# Editing a helical minibinder against RecX

The target is the regulatory protein RecX from Streptococcus.

Target sequence: MSQNLTSGDKGGYVLKQKLLQKGIKASLIDQKIADLDFSSLAEKVAEKLLRKYQNKLSTKTLKDKIIQTMMTKGFSYSEAKDAFNTLEIEKDEEQEFYLLNKELEKQYRKFSKKYEGYELKQRLTQNLARKGFSYDDINSALRDYL

Starting binder: SSSDEEEARRVDRELAGNLSIAQEIAELAEEIVAMGGLSPGMRAYLERVVSKLQRYTAAIIDVPNDPDLLAEAKRFRDRLERLRRRVRS

The two are predicted to dock like this:
């Protein structure tokens, strides 16, 4: 491969070589981007978020919090959902019950000052449901507590 | 305990590998910028590359367990911001 150089073409040759080298480097960038594992990153982010929140949130709320946080970090909903589905969640009923009763006591102290009877039960039920607890568990806990 | 420590080391090894790849990409992009004479197409391409690296780095910035790896990720985040400015200048 030969290139003719004249007084006006010396700059043209150098420019052409620079354009060729930029193209080669861009091709290498594309290859390395393909090696960058975003699916493995999503799984690692989800796993760290699980460890951060699993002892603080109900199982229902945990899923929503992890997915929402991952979307804030720039993952798509599909990426976050798929990563969440790879998690091994070892949350037992004893922990769920502990979290529920802990929150129930907190809400009771707040609402029992203003409400009683049916209205108090309604307020507690609504707030505990917003925290992600199931109505079956809430009803059982309120039956025992009240 | 030892199982949690092993998992943390595994996570950090994989993050370190991915961060190394991201740094190689940034180095290539920096080399292109240093050659100068960026066409509008190449400038737009490099903006997309840097944006992708910035989103990747932001996604992992709180994940490392090793303080040295975390510090490396933060330095890379700052490096990417400087590169972004050079691409846009």
């Amino acid at each position: 491969m030969s290139q003719n150089l004249t007084s006006g073409d010396k700059g043209g040759y150098v420019l052409k070589q620079k354009l060729l080298q930029k193209g080669i480097k861009a091709s290498l960038i594309d290859q390395k981007i393909a090696d960058l594992d975003f699916s493995s990153l999503a799984e690692k982010v989800a796993e760290k978020l699980l460890r951060k929140y699993q002892n603080k949130l109900s199982t229902k709320t945990l899923k929503d919090k992890i997915i929402q946080t991952m979307m804030t970090k720039g993952f798509s909903y599909s990426e976050a959902k798929d990563a969440f589905n790879t998690l091994e969640i070892e949350k037992d009923e004893e922990q769920e019950f502990y979290l529920l009763n802990k929150e129930l006591e907190k809400q009771y102290r707040k609402f029992s000052k203003k409400y009683e009877g049916y209205e108090l039960k309604q307020r507690l039920t609504q707030n505990l449901a917003r925290k992600g607890f199931s109505y079956d568990d809430i009803n059982s806990a309120l039956r025992d507590y009240l | 305990s030892s199982s949690d420590e092993e998992e943390a080391r595994r996570v950090d090894r994989e993050l370190a590998g991915n961060l190394s790849i991201a740094q190689e990409i940034a180095e290539l992009a920096e080399e292109i910028v240093a050659m100068g004479g960026l066409s509008p197409g190449m400038r737009a391409y490099l903006e997309r590359v840097v944006s992708k690296l910035q989103r990747y780095t932001a996604a992992i910035i709180d994940v490392p367990n090793d303080p040295d790896l975390l510090a490396e990720a933060k330095r890379f985040r700052d490096r990417l911001e400087r590169l972004r400015r050079r691409v846009r200048s």

Every structure and binding outcome here is a computational prediction, not a measurement.

## Along the binder's two helices

Judged against the starting design, the first incumbent, Y56W confers essentially no change in predicted binding. Y56, on binder helix 2, rests against target L36, F38 and L41, and tryptophan meets the same residues. Binder V49 picks up target I33, but the larger ring finds no new partner of its own. Y56 stays.

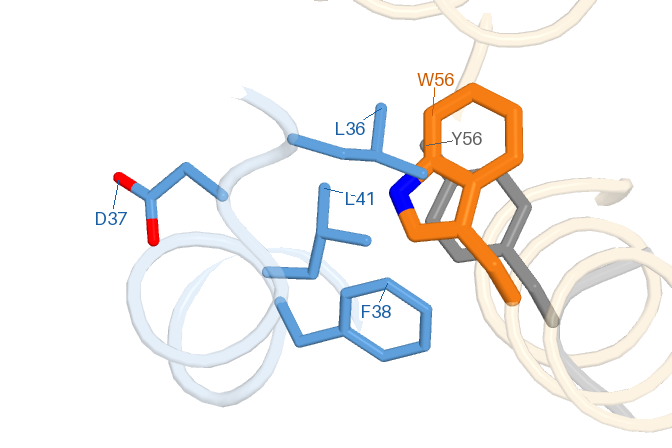
Y56W beside target L36, F38 and L41, with the old side chain gray, the new one orange and target residues blue. Only one of the repeated predictions is pictured each time, with dashes for its possible hydrogen bonds; the discussion ignores those that don't recur across predictions.

Adding M35T to the binder should make binding little different. At the end of helix 1, methionine lies along target K18, K22 and K25, whereas the shorter threonine only grazes K22. Binder E14 and M42 also lose packing. These contacts seem to contribute little, and the incumbent stands.

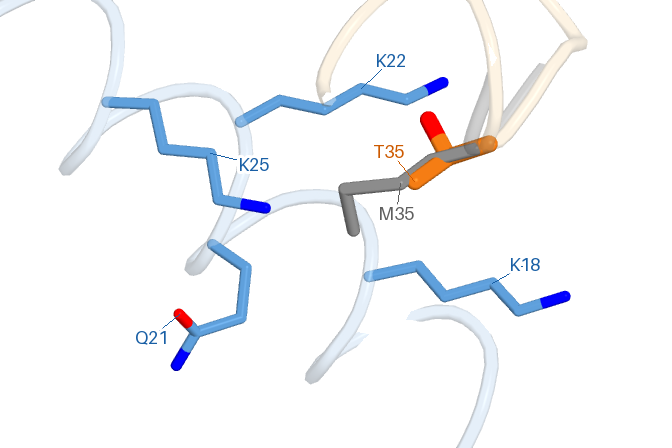
M35T with target K18, Q21, K22 and K25.

With E7D, predicted engagement of the target persists about unchanged. E7, early in helix 1, sits near the like charge of target E47. Aspartate is shorter but still negative, so the mismatch remains. The edit is not kept.

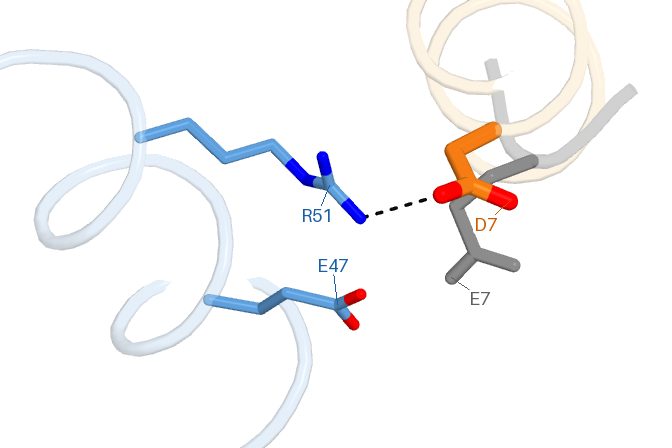
E7D with target E47 and R51.

Think of L15I/K52E as a predicted upgrade to binding. On helix 1, L15 only brushes target L41 and K44, while isoleucine settles against L41. On helix 2, K52 lies against target I33 and F38, but glutamate keeps no steady contact. Nearby, binder R55 gains packing with target G74, and binder A59 makes a backbone hydrogen bond with target K73, though binder E14 loses its salt bridge to target K44. Better nonpolar fit may help, as may a more negative binder facing a lysine-rich surface, but the edits cannot be credited separately. Both enter the incumbent.

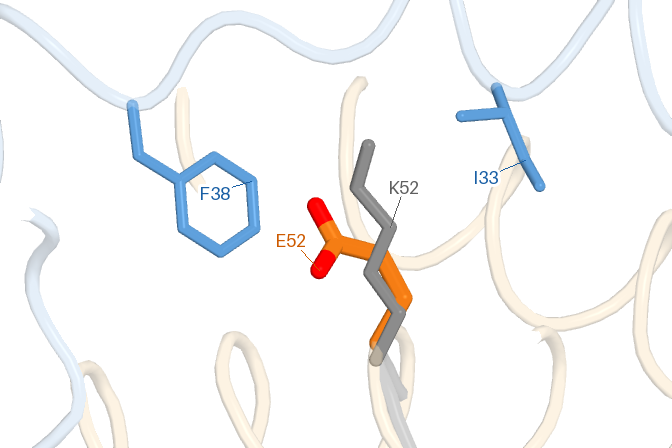
K52E with target I33 and F38.

## Around target L36 and the F75 loop

Against the incumbent, the L53K variant's predicted hold on the target is far looser. L53, on helix 2, makes only glancing contact with target L36, yet with lysine the binder cannot be placed reliably. The leucine may support the binder's own core, where a charge would be costly to bury. L53 stays.

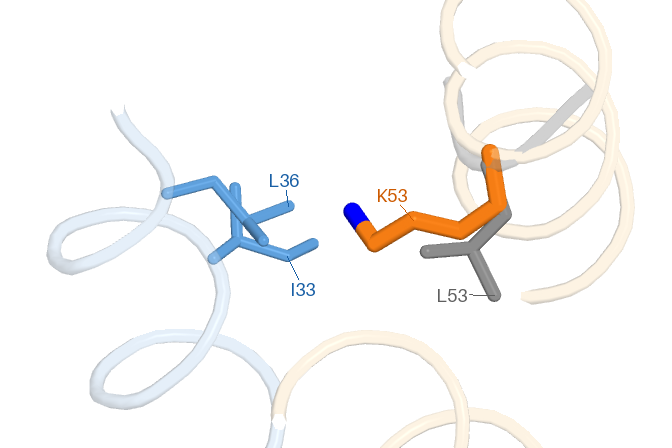
L53K laid onto the earlier design's pose, with target I33 and L36.

R55H confers greatly diminished predicted binding. R55, on helix 2, lies against target G74, hydrogen-bonds to its backbone and forms a salt bridge with target E79. Histidine preserves the G74 contacts but, being shorter and mostly neutral, loses the bridge. Binder V63 also leaves target L41, and binder E7 again nears target E47. Arginine's reach and charge plausibly matter, though the bridge alone may not explain so large a drop. R55 is retained.

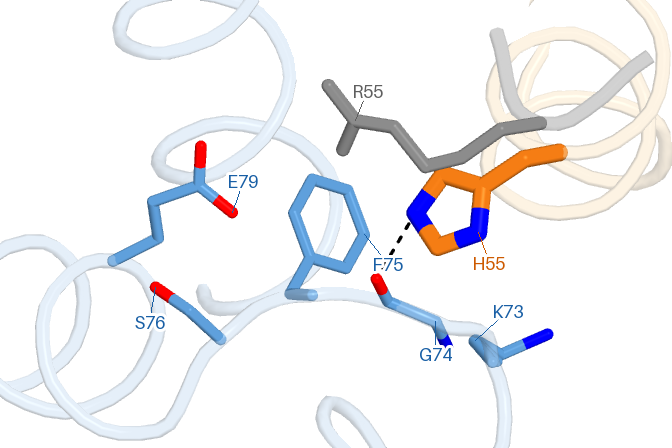
R55H with target K73, G74, F75 and E79.

Adding N18Q/Y56V should make binding tighter. In the middle of helix 1, N18 touches target L36 and F38 and hydrogen-bonds to the backbone of target D37. The longer glutamine keeps that bond and now lies against D37 and L41. Valine at binder position 56 still meets target L36 and F38, so these contacts need no ring. Binder E14 gains packing with target S40 and K44, and binder E52 with F38. A smaller residue at 56 may leave room for the glutamine, but neither edit is tested alone. The pair is carried forward.

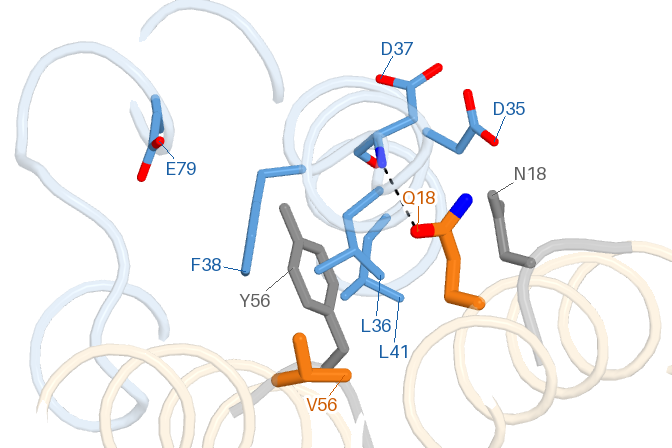
N18Q/Y56V with target L36, D37, F38 and L41.

## Helix 1 and its neighbours

With A29F, predicted engagement of the target wanes sharply. Binder A29, on helix 1, just reaches target I29, and the phenylalanine variant has no dependable bound arrangement. A light contact need not mean spare room: the ring probably crowds either the interface or the binder's own helices. Alanine stays.

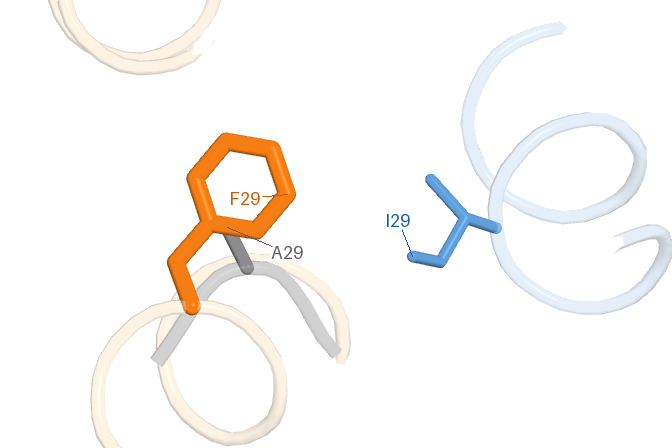
A29F with target I29.

Think of A22F/E24R as a large predicted downgrade. Both positions are on helix 1, where A22 grazes target L36 and E24 forms a salt bridge with target K32. The variant finds no convincing placement. Arginine would set a positive charge against a lysine, and phenylalanine may not fit where alanine does. Either could be responsible, and both are dropped.

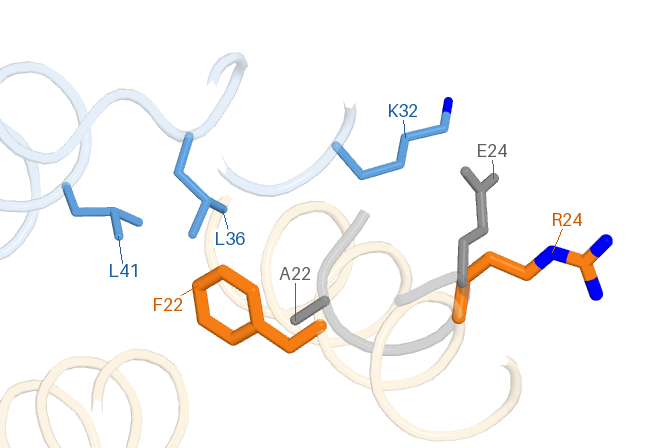
A22F/E24R with target K32, L36 and L41.

The E7H/I21Y variant's modelled hold is neither firmer nor looser than the incumbent's. Histidine at binder position 7 removes the like-charge pairing with target E47, and it touches and hydrogen-bonds to target R51. Farther along helix 1, I21 contacts target D35 and L36, while tyrosine lies against K32 and D35 and hydrogen-bonds to D35. The new polar contacts may be offset by lost packing, including binder E52 with target F38. Neither edit is kept.

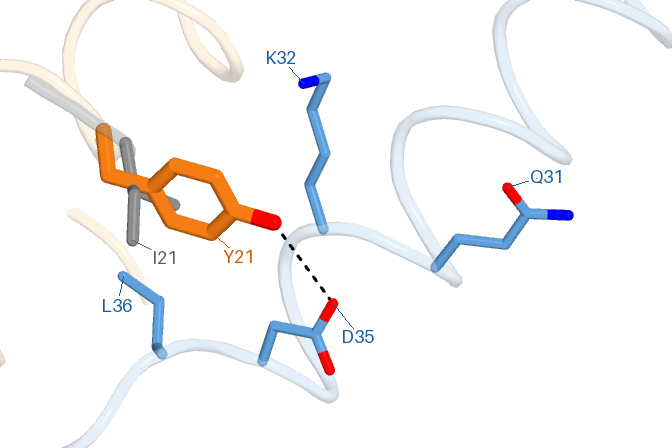
I21Y with target K32, D35 and L36.

V11Q/E52G confers diminished predicted binding. V11, on helix 1, leans on target K44, but glutamine only skims K44 and E47. On helix 2, glycine gives up most of E52's contact with target F38. Binder I61 and N65 also lose hydrogen bonds to target K73 and K48, respectively. Thinner packing and glycine's tendency to destabilize helices are both plausible causes, and the incumbent stands.

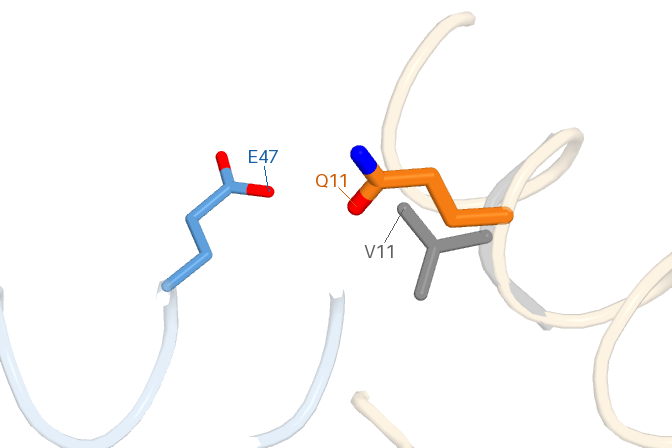
V11Q beside target E47, with the old binder laid onto the new pose.

Adding G37D/R55E should make binding much weaker. Binder G37, in the loop between the helices, hydrogen-bonds through its backbone to target K22, while binder R55 engages target F38, G74 and E79. No trustworthy complex emerges for the variant. Glutamate would face E79 with a like charge, which fits the earlier cost of replacing this arginine, but the turn may also need glycine's flexibility. Both edits are discarded.

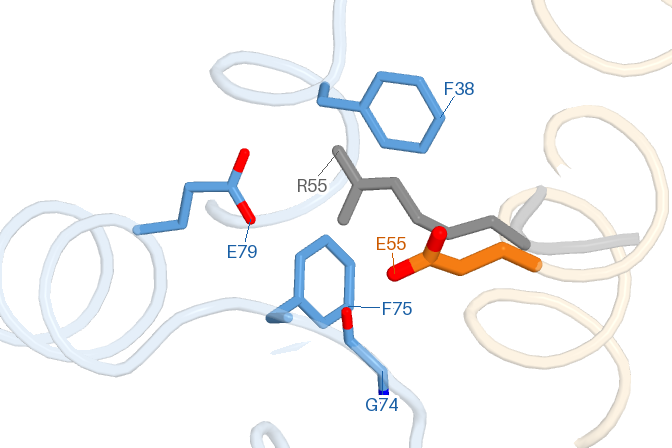
R55E laid onto the earlier design's pose, with target F38, G74, F75 and E79.

With V11W, predicted engagement persists at about the same level. Valine touches target K44, and tryptophan spreads across K44, E47 and K48. Binder E14 gains a salt bridge with K44 but loses target S40, and binder I61 loses its hydrogen bond to target K73. The position evidently accepts bulk, but these exchanges appear to cancel, so V11 stays.

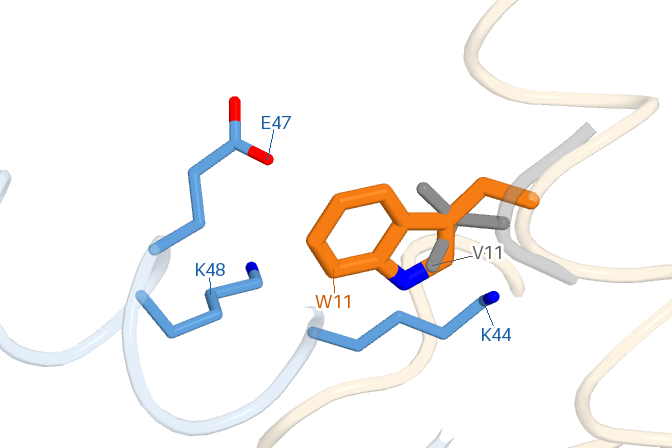
V11W with target K44, E47 and K48, the old binder laid onto the new pose.

Think of E14D/A22Y as a steep downgrade in predicted binding. On helix 1, E14 hydrogen-bonds to target S40 and lies against K44, while A22 sits at the edge of target L36. The variant's position on the target is unresolved. Aspartate may fall short of glutamate's partners. However, both designs with a ring at binder position 22 fare badly, which suggests crowding there, although neither isolates it. The incumbent is unchanged.

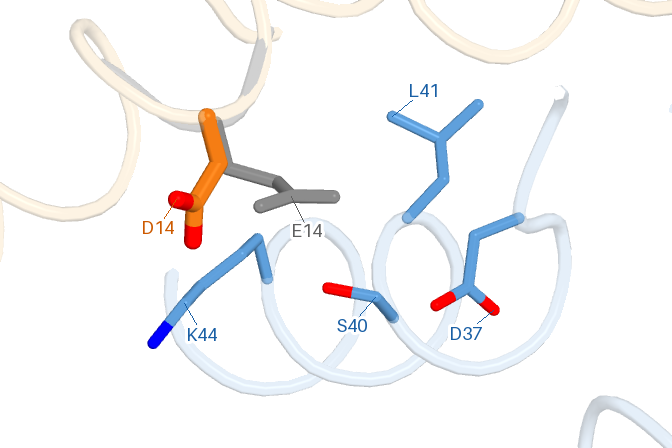
E14D laid onto the earlier design's pose, with target D37, S40, L41 and K44.

## Target K48, R51 and the end of binder helix 2

The N65E variant's predicted hold on the target is firmer than the incumbent's. N65, in the loop after helix 2, hydrogen-bonds to target K48. Glutamate lies along K48 and forms salt bridges with both K48 and R51. Binder A8 also gains contacts with these residues, though binder E14 lets go of target S40. This single edit earns the credit, most likely because a longer, negative side chain complements the basic patch. It joins the incumbent.

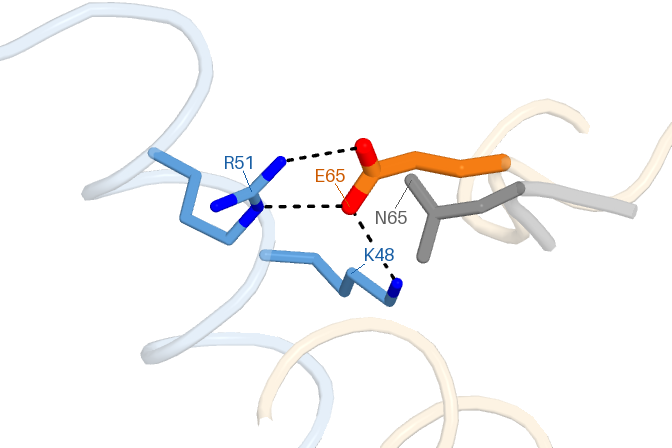
N65E with target K48 and R51.

D4A confers no appreciable change in predicted binding. Near the start of helix 1, D4 hydrogen-bonds to target R51 through its backbone, and alanine does the same. The acidic side chain appears dispensable despite the nearby arginine. The edit is not adopted.

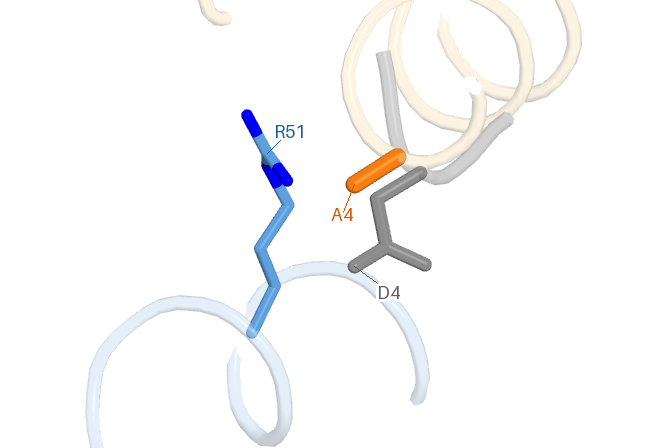
D4A with target R51.

Adding L53V/I60D should make binding far weaker. On helix 2, L53 lightly touches target L36, and I60 rests against target L41. The variant cannot be positioned with confidence. Aspartate would put a charge against a nonpolar surface, and valine may underfill the space that leucine occupies. Their shares cannot be separated, and both are rejected.

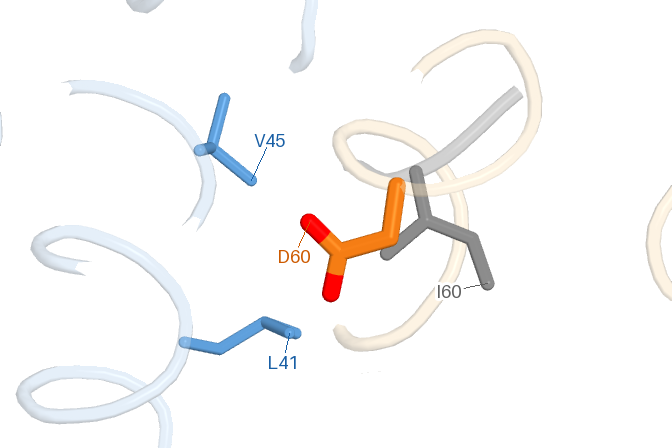
I60D laid onto the earlier design's pose, with target L41 and V45.

With A59F, predicted engagement of the target remains about the same. A59, late in helix 2, contacts target L41 and F75. Phenylalanine keeps these and adds F38, K73 and G74, but binder R55 loses its salt bridge with target E79. The extra packing may compensate for that loss, and the bridge is evidently not required in every setting. A59 stays.

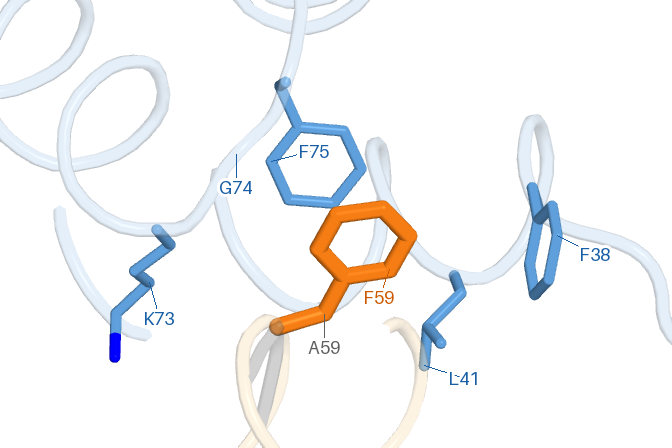
A59F with target F38, L41, K73, G74 and F75.

## What the target wants

The best design overall carries L15I/N18Q/K52E/Y56V/N65E. It is predicted to bind far better than the starting design, and its interface is modelled with confidence.

Final binder: SSSDEEEARRVDREIAGQLSIAQEIAELAEEIVAMGGLSPGMRAYLERVVSELQRVTAAIIDVPEDPDLLAEAKRFRDRLERLRRRVRS

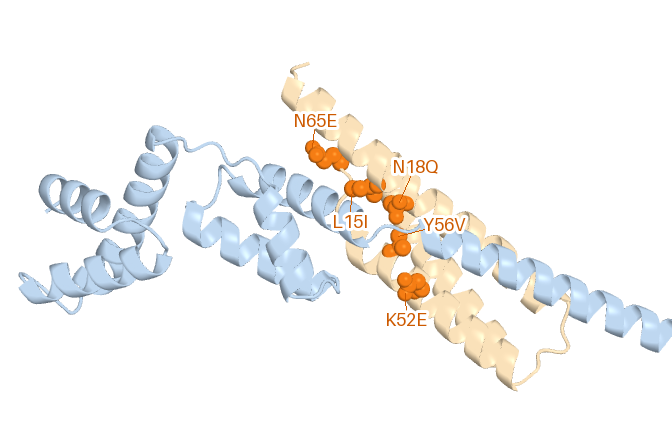
The whole final complex, with the target pale blue, the binder pale orange and side chains that differ from the start as orange spheres.

The predictions favor a nonpolar centre with matched charges around it. Binder I25, L28, I32, Y45 and V49 cover the target helix around I29, although none is edited here. Binder V56, A59 and I60 cover target L36, F38, L41 and F75, and modest hydrophobic side chains suffice there. Beside them, binder Q18 supplies a hydrogen bond to the backbone of target D37. Larger rings at binder positions 11, 56 and 59 are tolerated without predicted gain.

The clearest single improvement is glutamate at binder position 65, facing target K48 and R51. Binder E14, E24 and E31 likewise pair with target K44, K32 and K25. Binder position 55, near target E79, favors arginine instead.

The predictions argue against replacing R55, putting lysine at binder position 53 or putting a bulky ring at 29. Evidence from paired edits also cautions against rings at 22, a positive charge at 24, aspartate at 14, 37 or 60, valine at 53, and glutamine at 11 together with glycine at 52. Binder A22, A29 and L53 hardly touch the target, yet every design that alters one is predicted to bind far worse, so light contact is a poor guide to which positions are free to change.